# Antibody Fv design against nucleoid-associated protein CR997_11210

Target, from an Acidobacteriota bacterium: MDLQALMAQAKNMQNDMKENLSKMAIRARSGGGMVEVVINGHKELTQIEISDEALKDPEMLPDLILAAVNVAYAEVESRVKDQFMGSLGGLDLSAISNMFKGS

Starting Fv: VH: QVQLKQSGPGLVQPSQSLSITCTVSGFSLRYYRVHWVRQSPGKGLEWLGLILYDGKTDYSPAFISRLSISEDNSKSQVFFKMNSLQADDTAIYFCAREKPETTGDDMAYWGQGTSVTVSS VL: DIVMTQSQKFMSTTVGDRVSITCKASQNVDRDVAWYQQKPGQSPKLLIYSASRRNTGVPDRFTGSGSGTDFTLTISNMQSEDLADYFCQQDYNDTPLTFGGGTKLEIK

Here is the predicted structure of the unmutated complex.
Amino acid sequence: MDLQALMAQAKNMQNDMKENLSKMAIRARSGGGMVEVVINGHKELTQIEISDEALKDPEMLPDLILAAVNVAYAEVESRVKDQFMGSLGGLDLSAISNMFKGS
Amino acid sequence: QVQLKQSGPGLVQPSQSLSITCTVSGFSLRYYRVHWVRQSPGKGLEWLGLILYDGKTDYSPAFISRLSISEDNSKSQVFFKMNSLQADDTAIYFCAREKPETTGDDMAYWGQGTSVTVSS
Amino acid sequence: DIVMTQSQKFMSTTVGDRVSITCKASQNVDRDVAWYQQKPGQSPKLLIYSASRRNTGVPDRFTGSGSGTDFTLTISNMQSEDLADYFCQQDYNDTPLTFGGGTKLEIK
């Protein structure tokens, strides 16, 4: 595999990841649903839903929001890692290694 | 330590009602959904319904006409009632709790199960 | 309702083997699949959630994979304590929760 073919393979993998991240919508909750959030694959929170029950508990509300947001972020990280590991199966790692040894 | 303890085994006559109490410890019912699931040899695991923090319920369409779930937060108890039992309602009935914060209804903690036999 | 199908009810295996249990959803459920282990006389135990994430305390020989409609639970280096029933479950959107019929692992 020449350098230009390897760079094209890497660019295709990057474009595929960008498209998949744009399609992600991850809903997470805390307090049994008292707070729900939605995060996308670009780690932008797109929705926060706060129940009337959560509004009645102002001391807990910040903790409920933090908990839902943190689990949403953890899920995005997990899904991105799973997608990256799957993409490595298609990449020719031996060809990359040989190029670095030749330099 | 999270625990869910169910009332003991039951023998129920046809057309009568089943009642099971799930007593919880190590967490507050105010902040967690509690599910009910049954298991039978013929149908395997079947989700029956859940109760939310505000006492609202969500029942499986197959059971909605004869199922009632309620709670008493001060006693840390969830009450399951199903009416008009028939022989094919013979199963082990479980209560279960979700993970504390989650992206799904992952039932991480289960009661020990209540074996229910509907005899003629 | 979304039907979860585990096509093999029984699988014979030996200690040290790699075992793959499959589960197929009747429609797209994204990654909203959990896997449970159940031993005789015991309650189900959550192994995998969100298709591939191990629950606390689950050995790393248990691996979940898949998305959409096709899901797999893989047990590498099978141990005798892994002989159990295994169930998949979907919790996609507002649909009623449904379980697969189960796959029982037996010693050969």

The target site combined strand and loop residues from I26 to M34, an acidic patch at E53 and D57, and a helical face bearing V71, E75, R79 and D82. Binder residues are marked heavy or light and numbered sequentially along each chain. All structures and binding effects here were computed and would need experimental testing.

## 1. Heavy Y31L

Heavy Y31L was predicted to diminish binding. In CDR-H1, the tyrosine had packed against target G31 and M34, hydrogen-bonded to D57 and paired its backbone with G32. Leucine could not be placed reliably, leaving the cause uncertain.

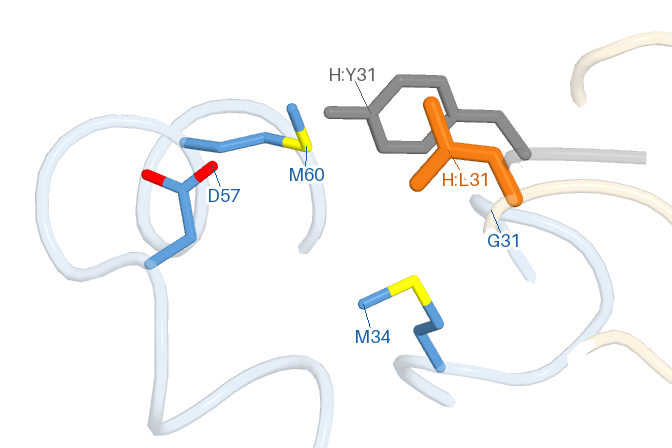
Heavy Y31L beside target G31, M34, D57 and M60, with the old side chain gray, the new one orange and target residues blue. Dashes in these pictures mark polar contacts in a single prediction; the discussion ignores those that don't recur across predictions.

## 2. Heavy E101P

Heavy E101P, in CDR-H3, left predicted binding about level. Proline lay against target S30, A67 and V71 just as glutamate had, suggesting that this largely nonpolar spot needed no charge. Heavy R30 gained a salt bridge to target D57, but the starting design stayed the incumbent.

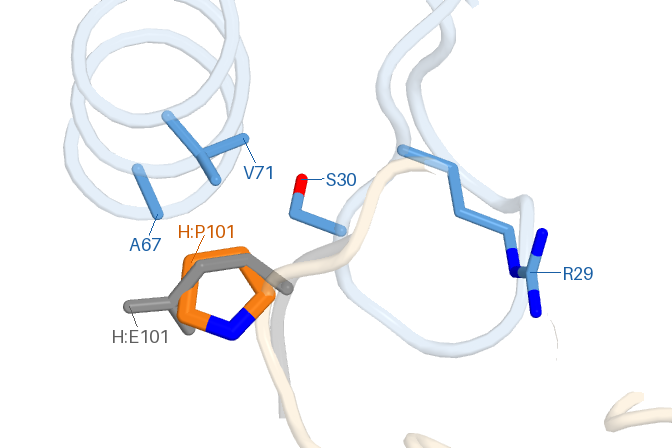
Heavy E101P with target R29, S30, A67 and V71.

## 3. Heavy L52R

Heavy L52R was expected to reduce affinity sharply. The CDR-H2 leucine had only grazed target G32, and arginine had no reliable modelled position. A long, charged side chain may have been hard to accommodate there.

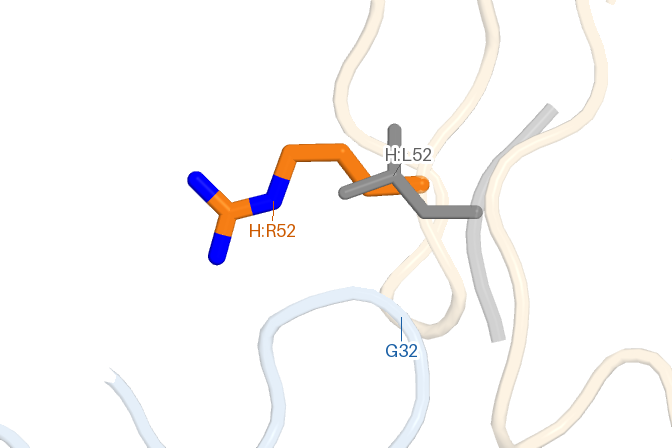
Heavy L52R near target G32.

## 4. Heavy T103I

Expected affinity hardly moved with heavy T103I. Isoleucine kept this CDR-H3 position's packing on target A28 and E75 and also reached I26. The extra hydrophobic contact brought no evident advantage, and threonine stayed.

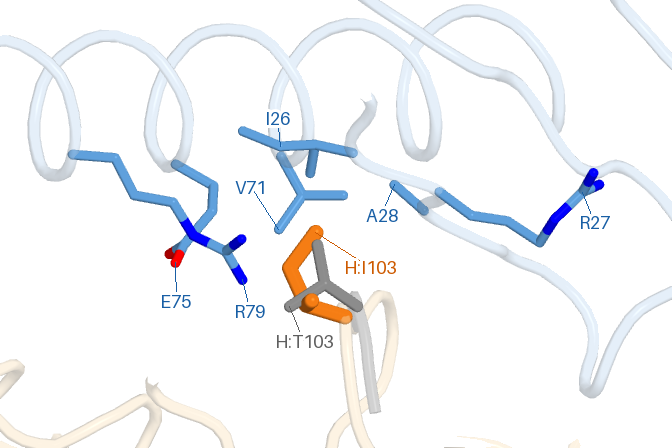
Heavy T103I among target I26, A28, E75 and their neighbors.

## 5. Heavy D54Q

Heavy D54Q was predicted to boost binding and became the incumbent. The CDR-H2 aspartate had made no lasting contact, whereas glutamine packed against target E53 and hydrogen-bonded to it. A longer, neutral hydrogen-bond donor plausibly suited this acidic patch, even though heavy E101 lost its packing on target S30.

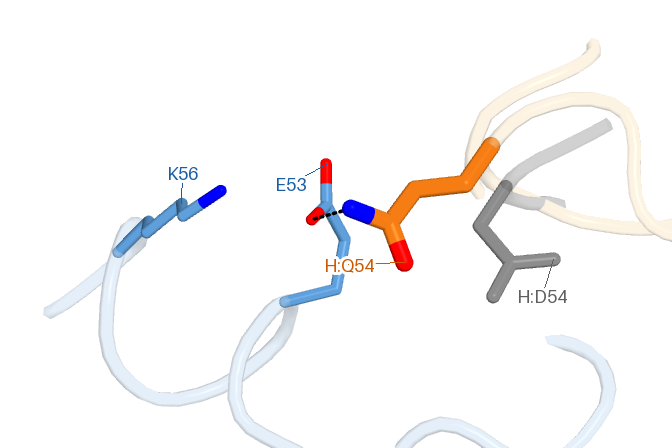
Heavy D54Q with target E53 and K56.

## 6. Heavy P100E

Heavy P100E made little difference to predicted binding and was not kept. The CDR-H3 proline had brushed target S30 and G31, and glutamate found no steady partner. Those faint contacts apparently mattered little.

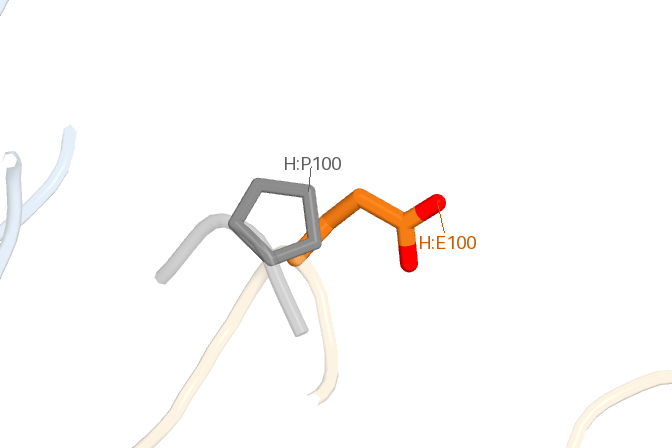
Heavy P100E, with no target residue close enough to draw.

## 7. Heavy D106Q

Heavy D106Q was expected to enhance affinity, and it joined heavy D54Q in the incumbent. Neither side chain at this CDR-H3 position touched the target consistently, so contacts did not explain the gain. Removing a negative charge may have altered the loop's shape or electrostatics.

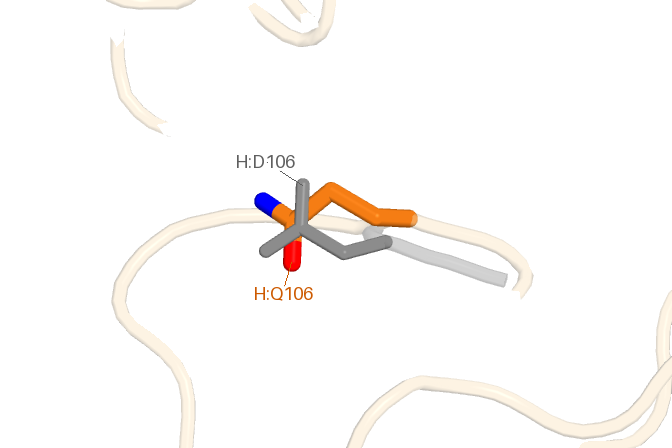
Heavy D106Q, with no target residue within drawing range.

## 8. Heavy P100E with Q106 present

On the new incumbent, heavy P100E again left expected affinity essentially unchanged. Neither proline nor glutamate engaged the target steadily, although heavy Y31 picked up packing on target G31. Proline was retained.

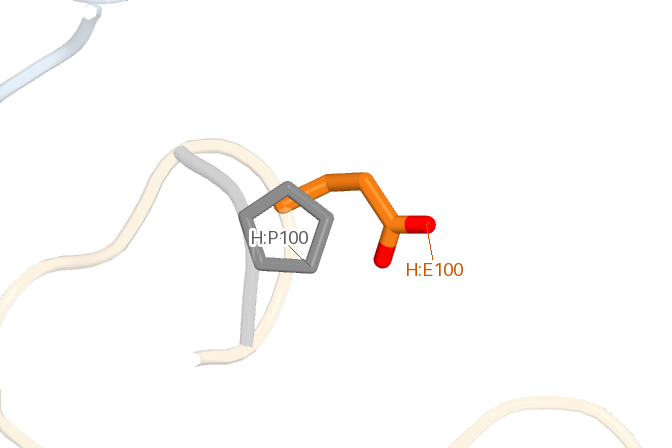
Heavy P100E, with no target residue near enough to show.

## 9. Heavy R30E

The charge reversal heavy R30E was predicted to diminish binding. The CDR-H1 arginine had formed salt bridges with target E53 and D57 and packed on M34 and E53. Glutamate merely skimmed target G31 and M34. Losing the positive charge facing the acidic patch was the likely cost.

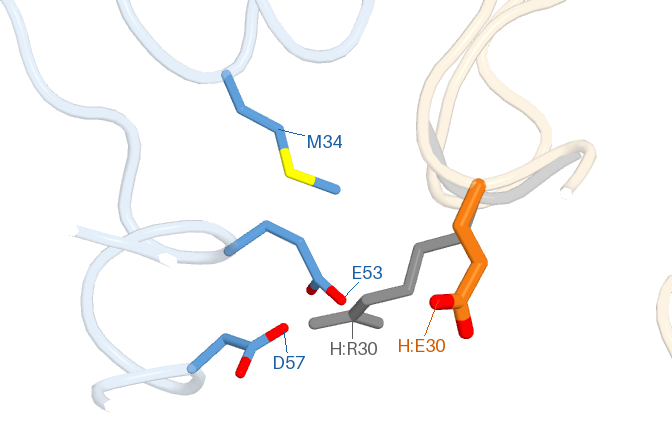
Heavy R30E with target M34, E53 and D57.

## 10. Heavy Y31F/L52F and light R53K

Together, heavy Y31F/L52F and light R53K were predicted to boost binding, and all were carried forward. Heavy F31 kept the backbone hydrogen bond to target G32 and the packing on M34 and M60, but lacked the hydroxyl that had bonded to D57. Heavy F52 grazed target G32 as leucine had, and light K53, in CDR-L2, preserved the salt bridge to target E75.

Elsewhere, heavy R30 lost its bridge to target D57, while target R29 lost its bridge to heavy E98 and its backbone bond to heavy T102. The contacts did not account for the improvement, and no single swap could be credited.

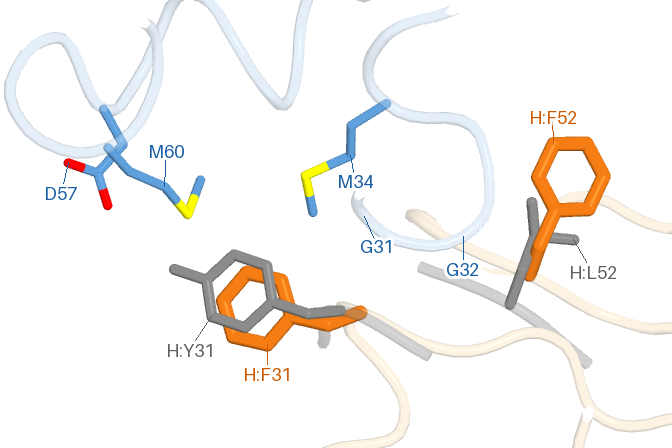
Heavy Y31F/L52F with target G31, G32, M34, D57 and M60.

## 11. Heavy F52M/T102D and light R31Y

A large drop in affinity was expected for heavy F52M/T102D with light R31Y. In CDR-L1, tyrosine still packed on target R79 but replaced arginine's salt bridge to D82 with simple packing. Heavy M52 remained marginal at target G32, and heavy D102 formed a backbone bond to target R29. The missing bridge may have contributed, though the swaps were not separated.

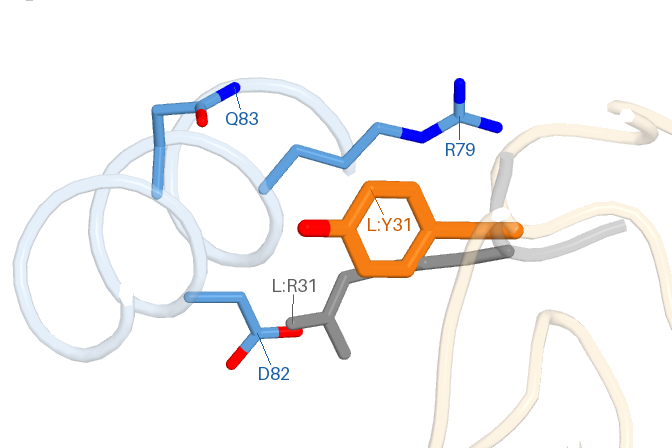
Light R31Y with target R79, D82 and Q83.

## 12. Heavy F52R/Q54D and light K53R

Heavy F52R/Q54D with light K53R was predicted to diminish binding greatly. Heavy R52 had no steady contact, heavy D54 gave up the hydrogen bond to target E53, and light R53 still bridged to target E75. Heavy E98 and T102 re-engaged target R29 without rescuing the mutant. Mutants 3 and 5 pointed to the heavy-chain swaps as likely causes.

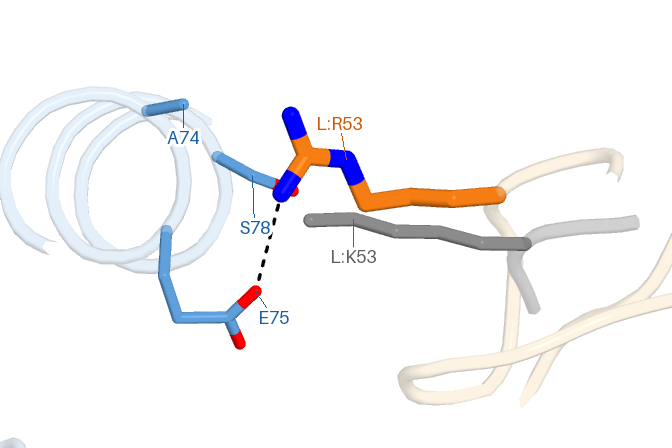
Light K53R with target A74, E75 and S78.

## 13. Heavy T102S and light R31W/K53S

Combining heavy T102S with light R31W/K53S was expected to reduce affinity. Light W31 packed on target R79 but could not bridge to D82, and light S53 lost the bridge to target E75. Gains included hydrogen bonds from heavy S102 to the target R29 backbone and from light S50 to target E75. These apparently did not offset the lost charge pairs, so the incumbent stood.

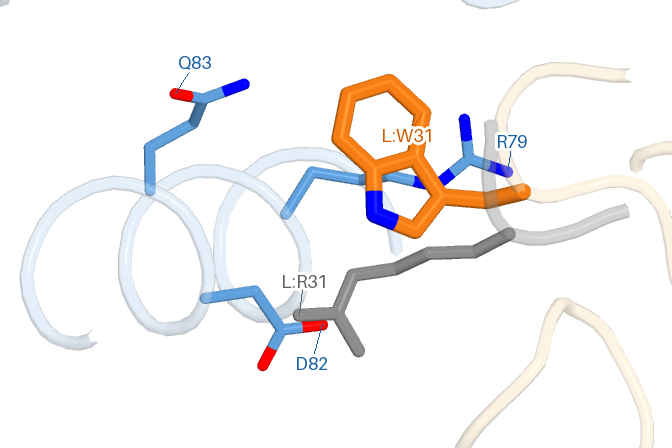
Light R31W with target R79, D82 and Q83.

## 14. Heavy T102Y

Heavy T102Y was predicted to diminish binding substantially. Threonine had lightly touched target R29 and V71, and tyrosine added only a glancing contact with E75. Heavy R30 and E98 even regained salt bridges, so the contacts left the decline unexplained. The bulky ring may have fitted poorly in CDR-H3.

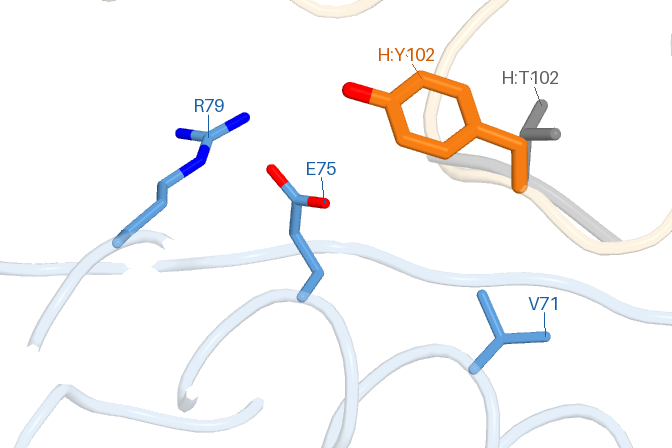
Heavy T102Y with target V71, E75 and R79.

## 15. Heavy F31Y/Q54E/T103R

Heavy F31Y/Q54E/T103R was expected to reduce affinity. Heavy Y31 recovered the bond to target D57 but lost packing on M60. Heavy E54 put a negative charge beside target E53 in place of a hydrogen bond, and heavy R103 left target A28 and brought a positive charge near R79. Either repulsion could have contributed, despite a new bridge from light D30 to target R79.

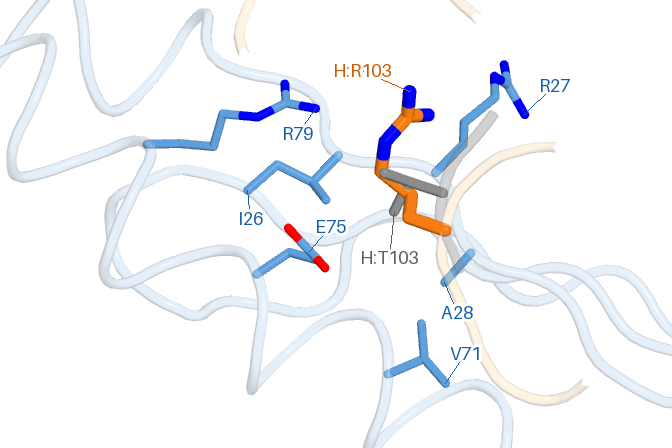
Heavy T103R among target I26, A28, E75, R79 and their neighbors.

## 16. Heavy E98Q

Predicted binding fell steeply with heavy E98Q. In the incumbent, this CDR-H3 glutamate had only skimmed target R29 and G32, and glutamine retained just the touch on G32. Because heavy E98 had bridged to target R29 in several other models, its charge probably mattered more than that faint contact implied.

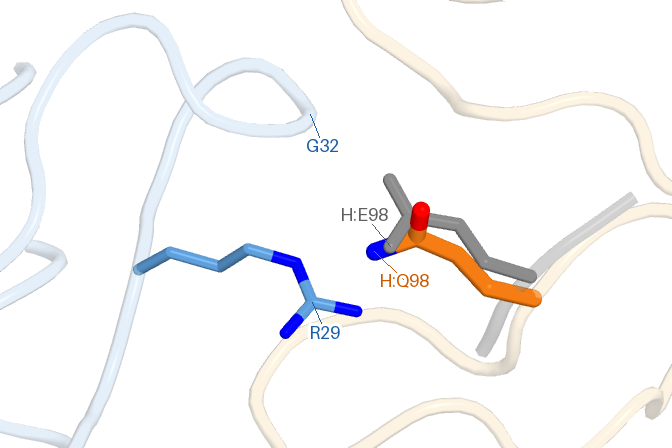
Heavy E98Q with target R29 and G32.

## 17. Heavy F31L

With heavy F31L, expected affinity stayed about the same, and the incumbent was kept. Leucine preserved the backbone bond to target G32 and the packing on M34 and M60, while heavy R30 regained its bridge to target D57. Set beside mutant 1, this suggested that tolerance for leucine depended on the surrounding sequence.

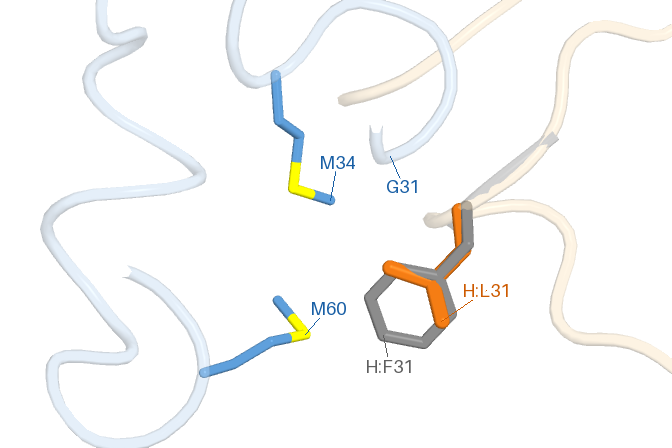
Heavy F31L with target G31, M34 and M60.

## The best design

Mutant 10, carrying heavy Y31F/L52F/D54Q/D106Q and light R53K, was the best overall. It was predicted to bind far better than the starting Fv, with moderate confidence in the modelled interface.

Final Fv: VH: QVQLKQSGPGLVQPSQSLSITCTVSGFSLRFYRVHWVRQSPGKGLEWLGLIFYQGKTDYSPAFISRLSISEDNSKSQVFFKMNSLQADDTAIYFCAREKPETTGDQMAYWGQGTSVTVSS VL: DIVMTQSQKFMSTTVGDRVSITCKASQNVDRDVAWYQQKPGQSPKLLIYSASKRNTGVPDRFTGSGSGTDFTLTISNMQSEDLADYFCQQDYNDTPLTFGGGTKLEIK

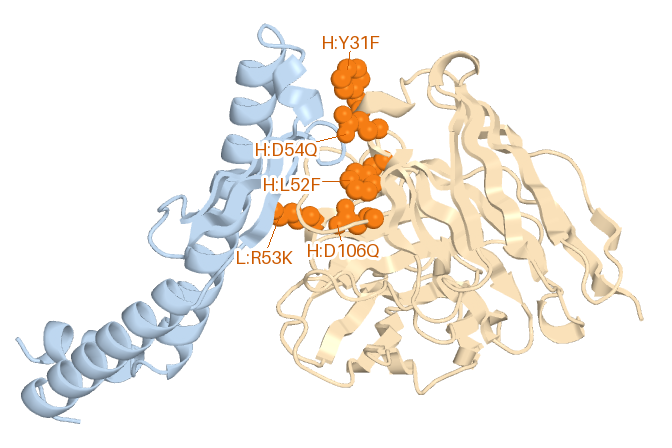
The final complex, with the target pale blue, the binder pale orange and side chains that differ from the start as orange spheres.

## What the predictions favored

At the target's acidic patch, the predictions favored positive heavy R30 and neutral, hydrogen-bonding heavy Q54 facing E53. Heavy F31 and Y53 covered target M34, with phenylalanine or, in the final background, leucine serving at heavy 31. Around target R29, the preferred arrangement kept heavy E98 and D105 acidic, with a backbone bond from heavy G104. Heavy 103 accepted threonine or isoleucine against target I26 and A28, and heavy 106 did better as glutamine than aspartate.

On the helical face, the favored design paired light R31 with target D82, light D32 with target R79, and light K53 with target E75. Replacing the basic side chains with neutral ones fared worse, though this was tested only in combined mutants.

The predictions argued against acids at heavy 30 or 54, arginine at heavy 52, tyrosine at heavy 102 and glutamine at heavy 98. Arginine at heavy 103, near target R79, was also suspect.